Q: What are the two sequences?

A: The target is a MarR family winged helix-turn-helix transcriptional regulator from Rubrobacter: MSGFLRNDEKEAGVRIFVGEEPLLEQLALAFKRTLGAIEREGGIGAMKLFVLSEIGRGDGVSQAAICQEHGLDPSRVTRFAQALEGEGLIFRERDPEDNRVVRMYLTSEGRRLLEVVPALEEGLGRRVSGAMSEREVEELRRLLGLLAEAMKK

The starting binder is a 68-residue minibinder: STRRRAISALLRAADFFEQVDEAEAEFRRRGMTGEDREILRELRREEGIKANEFLFALLDYLEDLRRR

Co-folded model of the target and the binder:
């Protein structure tokens, strides 16, 4: 006669990353889930999409410039650039004035992929409006503004 | 600019999340040790820090927009 039981699914209540401030933990979780939604809606990893977008803003931007501006590890940027190049979304050329500089350019397919961004943004907006009323969104914006002000002090 | 700082913080957070997920997948593939679990726990803590850096940078940018 055993009598024990499982009220299993226990990992559901164990996720404590920061543990100190519940509000900040919830904000971090919401942000991480938003990145996941971007990946699902866009059909490409969120990091790849962001890097591709940065290349499109400054056609001919160097890998070094992206690393320096955003504080990213050079080996990581190289990996993203290689993946994007292998997918036909960018091409890379060494700078004729400095052989150590690698510049990145969008292909026509890379430009076409970035055309999904407006629809992606619209879809994310519909997720928000489906979960919150206009009044709730406006209240959240107000409360986020108060939080931002508090953190400046 | 506050916009540029927010974009940079976003990129750093997204990249770090991918690195942590890759590390966890590797640990699980080869049999996660107690030391691996401790490393992963610290990485998950850093994820929270990076996410909050982006959030507060974003809030700064949004406040600047409101004042314009």
């Amino acid at each position: 006669m055993s009598g024990f039981l499982r009220n299993d699914e226990k990992e559901a209540g164990v996720r404590i990353f920061v543990g100190e401030e519940p509000l900040l933990e919830q904000l971090a979780l919401a942000f991480k889930r938003t990145l996941g939604a971007i990946e699902r809606e866009g059909g490409i990893g969120a990091m790849k999409l962001f890097v591709l977008s940065e290349i499109g803003r400054g056609d001919g931007v160097s890998q070094a410039a992206i690393c320096q501006e955003h504080g990213l590890d050079p080996s990581r940027v190289t990996r993203f650039a290689q993946a994007l190049e292998g997918e036909g979304l960018i091409f890379r050329e060494r700078d004729p004035e400095d052989n150590r500089v690698v510049r990145m350019y969008l292909t026509s397919e890379g430009r076409r992929l970035l055309e999904v961004v407006p629809a992606l943004e619209e879809g994310l907006g519909r997720r928000v409006s489906g979960a919150m009323s206009e009044r709730e969104v406006e209240e959240l914006r107000r409360l986020l503004g108060l939080l931002a002000e508090a953190m400046k002090k | 600019s506050t916009r540029r700082r927010a974009i940079s913080a976003l990129l750093r957070a997204a990249d770090f999340f991918e690195q942590v997920d890759e590390a966890e997948a590797e640990f699980r593939r080869r049999g996660m040790t107690g030391e691996d679990r401790e490393i992963l726990r610290e990485l998950r803590r850093e994820e929270g820090i990076k996410a909050n850096e982006f959030l507060f940078a974003l809030l700064d940018y949004l406040e600047d927009l409101r004042r314009r």

Q: Where is the site?

A: It is mostly helical, with hydrophobic target residues such as F31, M47, F50 and L144 among polar ones such as K32, H70 and R76. All structures and changes in binding here are computed, not measured.

Q: What does L11S do, in the binder's first helix?

A: The starting binder has no reliable placement, so L11 has no known partners. The mutant ranks lower and is also unplaced, leaving no contacts to explain why.

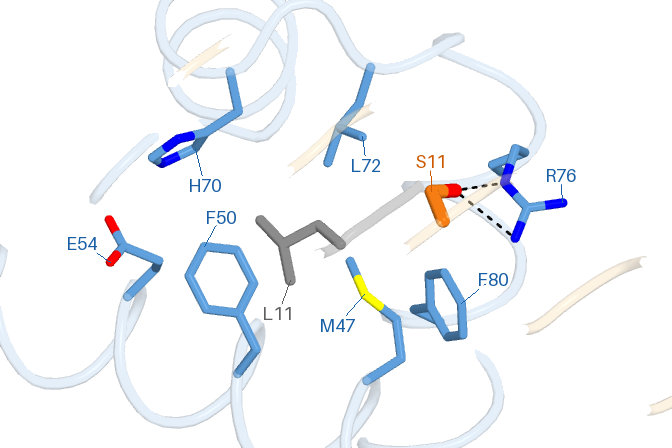
L11S near target M47, F50 and H70, with the old side chain gray, the new one orange and target residues blue. Throughout, dashed lines are the polar contacts of just the one model drawn; the text counts only contacts that most of the models share.

Q: And D15E with A51S, one in each helix?

A: Neither original residue has defined contacts. Predicted binding is reduced, and with the pose still uncertain, the cause is unclear.

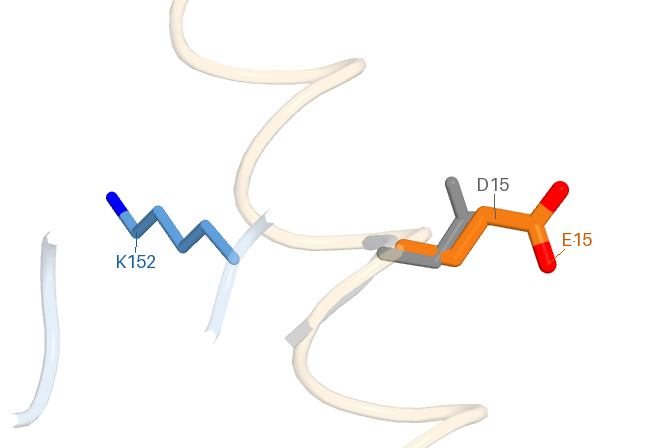
D15E and target K152, with the old binder overlaid on the new pose.

Q: What about L62E, in the second helix?

A: L62 likewise has no assignable partner. Predicted binding is improved, making this the running best. The binder now has a defined pose in which E62 forms a salt bridge with target R141, a pairing that may help position the helix.

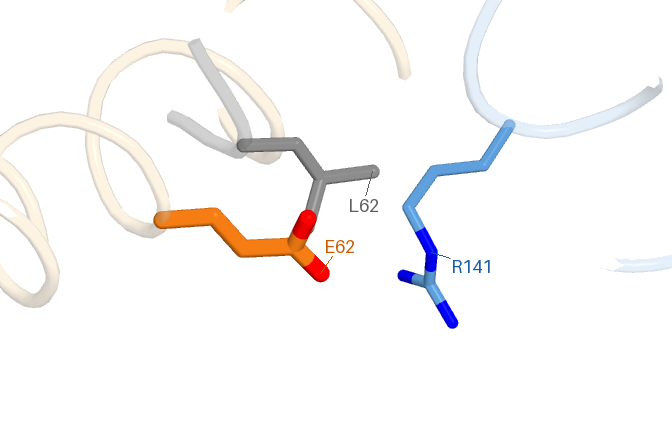
L62E with target R141.

Q: Suppose L11R is combined with E62L?

A: In the running best, L11 nestles against target M47, F50, H70 and L72, while E62 pairs with R141. This mutant ranks far lower and loses its defined pose. Putting a charge into a hydrophobic patch and removing the salt bridge could both contribute.

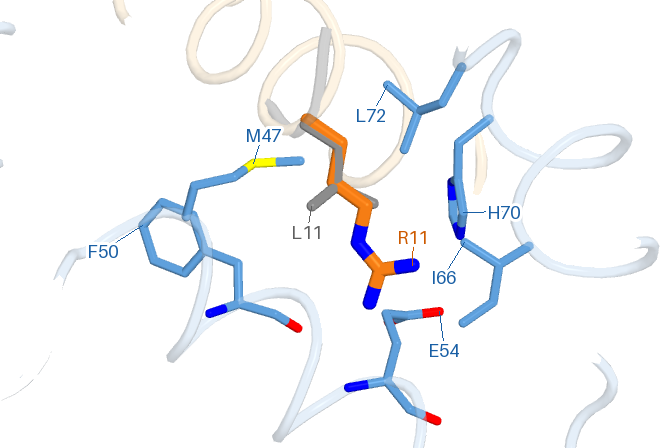
L11R near target M47, F50 and L72, with the mutant overlaid on the earlier pose.

Q: How do R12Q, Q19H and F54Y fare together?

A: R12 hydrogen-bonds to the backbone of target H70, Q19 rests against target R76, and F54 meets target F31. Predicted binding is greatly reduced, with no dependable pose. Glutamine may miss the backbone bond, or tyrosine's hydroxyl may suit F31 poorly, but the effects cannot be separated.

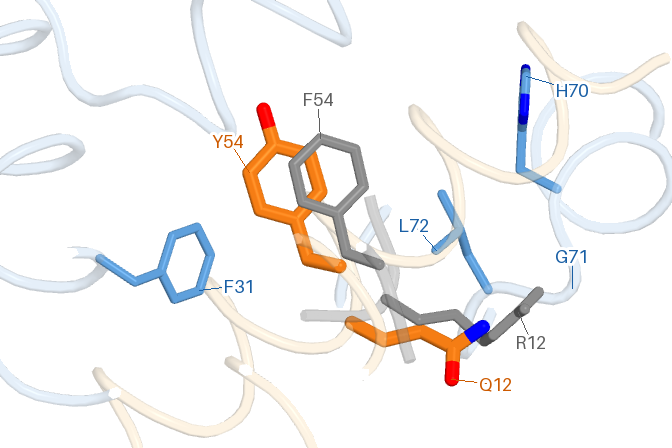
R12Q and F54Y with target F31, H70, G71 and L72.

Q: What happens with L11F?

A: This replaces the leucine lying against target M47, F50, H70 and L72. It ranks lower, and the placement becomes uncertain. Hydrophobicity alone seems insufficient, as the rigid ring may be too bulky.

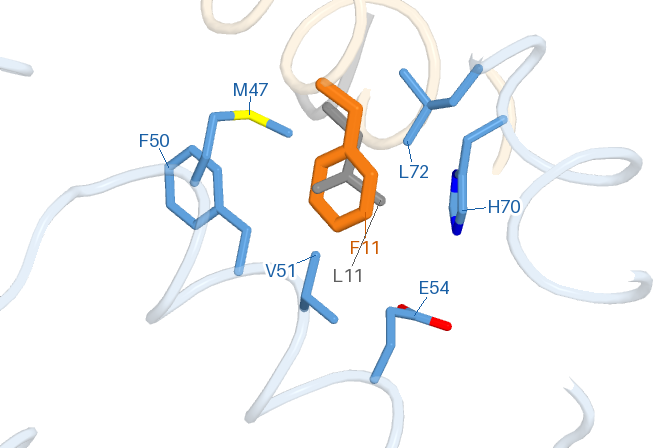
L11F near target M47, F50, H70 and L72.

Q: And L11Q?

A: The same leucine contacts are at stake. Predicted binding is sharply reduced, again without a settled pose. Glutamine is near leucine in size, but its polar amide probably suits this greasy patch badly.

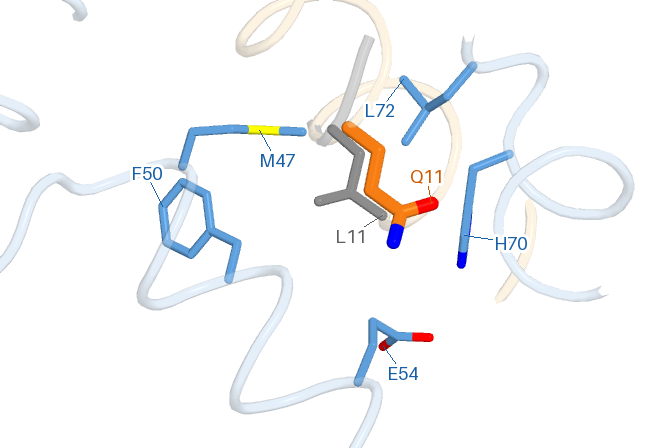
L11Q near target M47, F50 and L72, with the mutant superimposed on the earlier pose.

Q: What does F56I do in the second helix?

A: F56 lies against target A148. The mutant ranks higher and becomes the running best. I56 keeps A148 and also reaches target K152, while binder R12 and A51 gain contact with target H70 and L27, respectively. The smaller side chain may let the binder seat more closely.

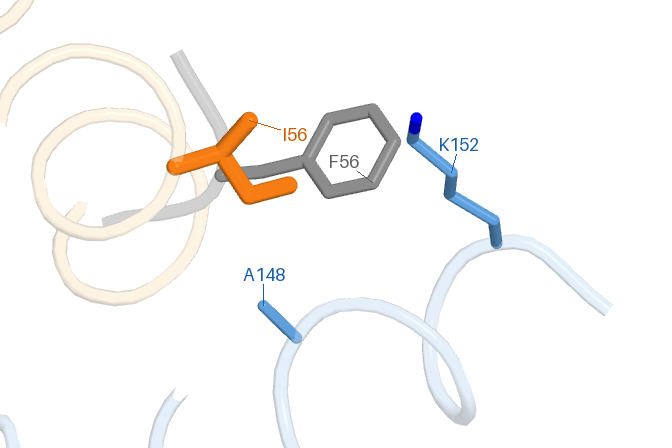
F56I with target A148 and K152.

Q: What about L10Q, F17Q and L55P together?

A: L10 touches target F31 and F50, binder F17 touches target F31, K32 and L35, and L55 touches target L144 and A148. The mutant ranks much lower and has no reliable placement. The glutamines probably weaken hydrophobic packing and proline may break the second helix, though their shares are unknown.

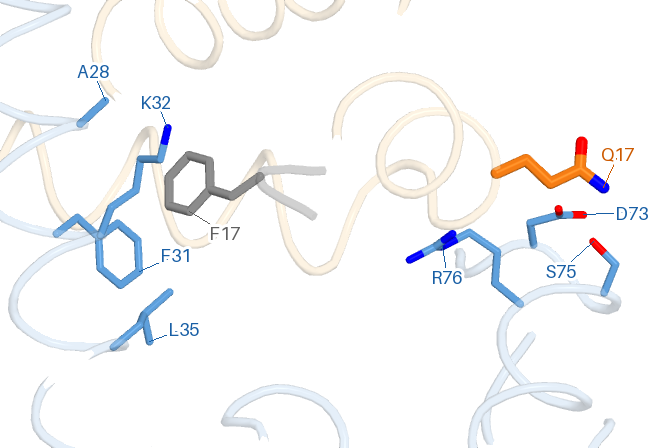
Binder F17Q near target F31, K32 and L35, with the mutant overlaid on the earlier pose.

Q: How does E47D with L59F compare?

A: E47 forms a salt bridge with target K32, and L59 only grazes target G145. Predicted binding is reduced. Yet D47 keeps the bridge and F59 lies against target L144, G145 and A148, so the contacts do not explain the drop.

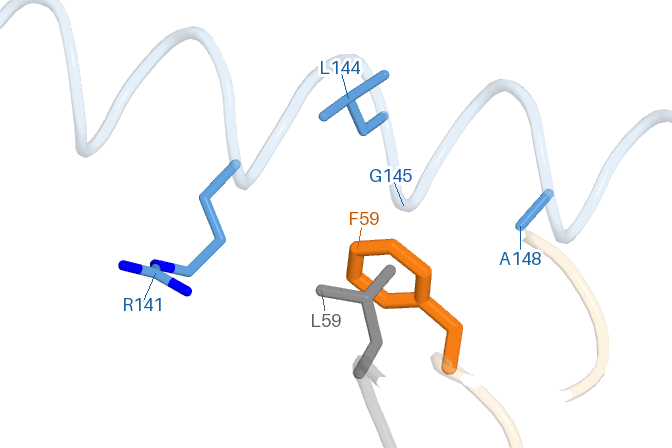
L59F with target L144, G145 and A148.

Q: And R45F with L59H?

A: R45 just brushes target E25, as L59 does G145. Predicted binding is improved, and both substitutions enter the running best. F45 meets target F17, while H59 touches target G145, A148 and E149 and hydrogen-bonds to E149. Binder L55 gains target L27, and binder D15 loses target L72. Histidine may suit this partly polar surface, but either substitution could be responsible.

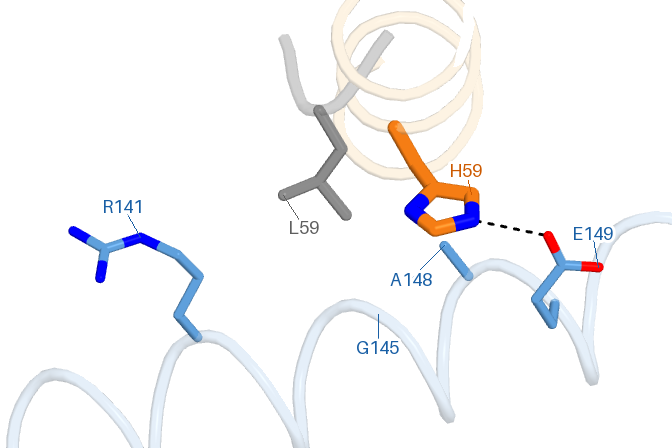
L59H with target G145, A148 and E149.

Q: What comes of L11V plus F45H?

A: L11 now contacts target M47, F50 and H70, and F45 contacts target F17. The pair ranks lower. V11 trades H70 for L72, and H45 only skims target E25. Binder D15 regains L72, but binder E18, E47 and I56 lose packing against target F80, K32 and A148, respectively. The shorter valine may shift the binder, though it is not tested alone.

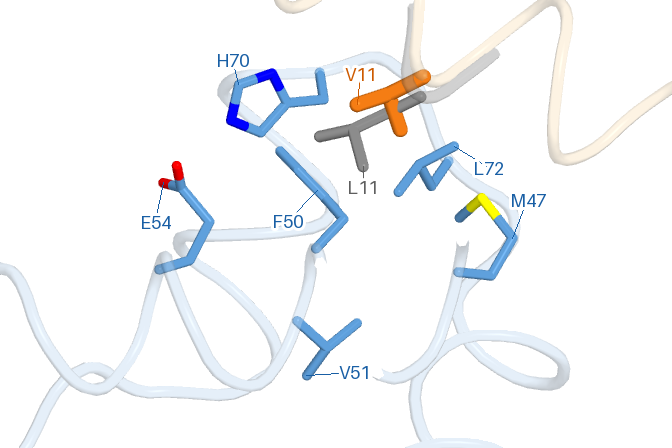
L11V near target M47, F50, H70 and L72.

Q: What about L11P?

A: L11 again starts against target M47, F50 and H70. Predicted binding is greatly reduced. P11 touches M47, F50 and L72, but binder R4 loses its salt bridge with target E54 and its contact with the like-charged R57. Proline probably distorts the first helix, displacing its start.

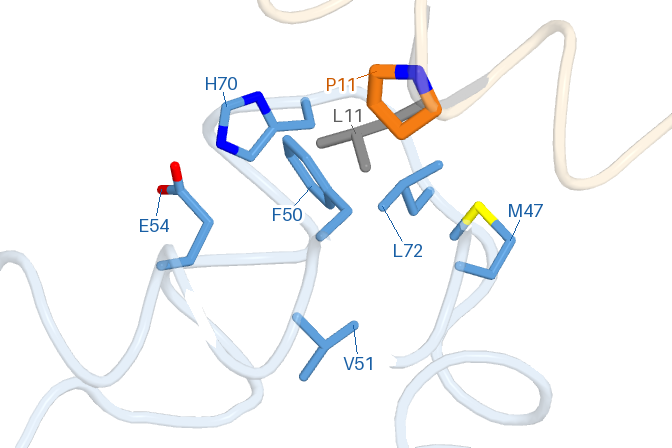
L11P near target M47, F50, E54 and L72.

Q: Does E42R matter?

A: E42, in the second helix, has no lasting contact with the target. Predicted binding is essentially unchanged, and the running best stays. R42 finds no steady partner either, which probably explains why reversing the charge is tolerated.

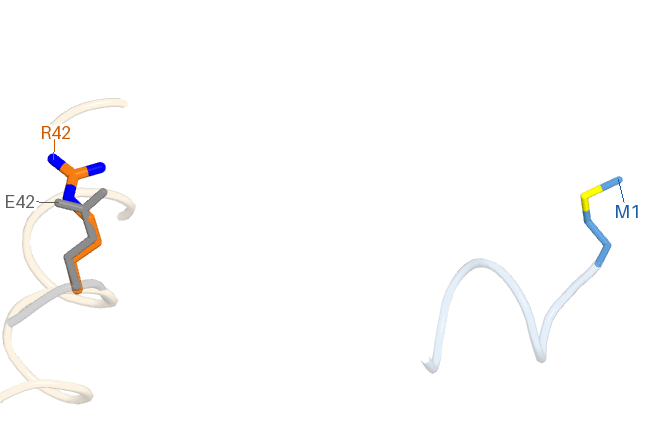
E42R with target M1.

Q: And R12E?

A: R12 leans on target H70 and hydrogen-bonds to its backbone. This mutant ranks far lower. E12 makes no steady contact, binder A14 loses target F50, and binder R4 shifts its packing from target R57 to E69. Glutamate cannot donate a hydrogen bond to a backbone carbonyl, so an anchor is probably lost.

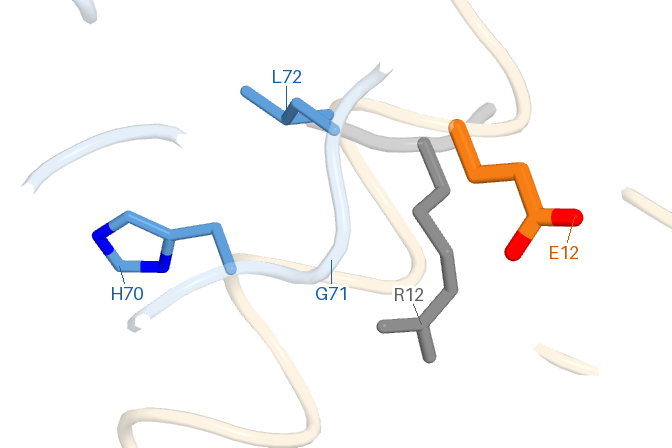
R12E with target H70, G71 and L72.

Q: What do I39T, F45R and N52L do together?

A: I39 has no steady partner, F45 touches target F17, and N52 sits against target L24 and M151. The mutant ranks higher and becomes the running best. T39 stays out of contact, R45 only brushes target F17 and E25, and binder L55 loses target L27. L52 keeps L24 and M151, hydrophobic neighbors that plausibly prefer leucine to asparagine, although no mutant isolates that substitution.

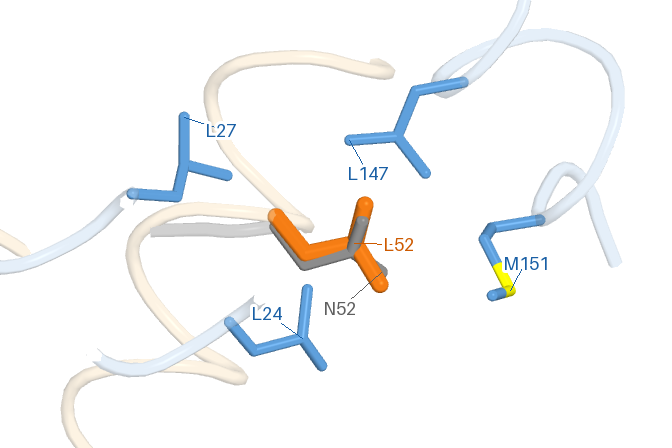
N52L with target L24, L27, L147 and M151.

Q: Which design is best overall?

A: This last mutant, which ranks far higher than the start and has a confidently predicted interface: STRRRAISALLRAADFFEQVDEAEAEFRRRGMTGEDRETLRELRREEGIKALEFLIALHDYEEDLRRR

It carries I39T, N52L, F56I, L59H and L62E, with position 45 back to arginine.

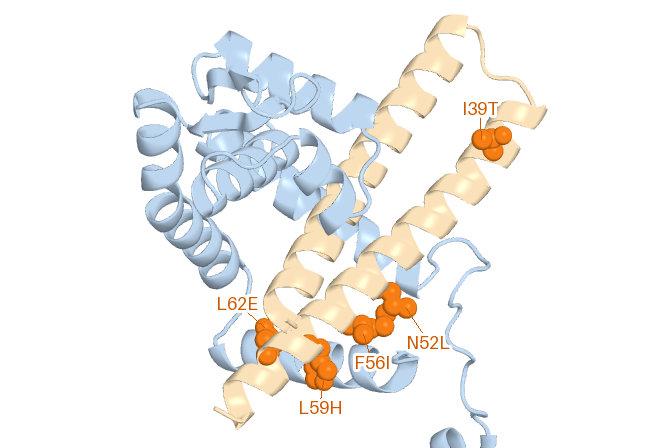
The final complex, with the target pale blue, the binder pale orange and side chains that differ from the start as orange spheres.

Q: What does this target want from a binder?

A: The predictions favor a hydrophobic center spanning both helices. Binder L11 sits against target M47, F50 and H70, and every mutant replacing it ranks lower. Binder L10, F17 and F54 gather around target F31. Aliphatic binder L52, L55 and I56 cover the patch formed by target L24, L144, L147, A148 and M151, with isoleucine preferred to phenylalanine at 56.

Around that center, they favor matched polar partners, especially binder R12 at the backbone of target H70. Binder R4 pairs with target E54 and E69, binder D15, E18 and E22 with target R76, and binder E47, H59 and D60 with target K32, E149 and K152, respectively. Most of these pairings are not tested individually. Glutamate is preferred to leucine at binder 62, although its bridge to target R141 is not among the final contacts.

The predictions argue against polar or aromatic side chains at binder 11, an acid at 12, and proline within the contacting helices.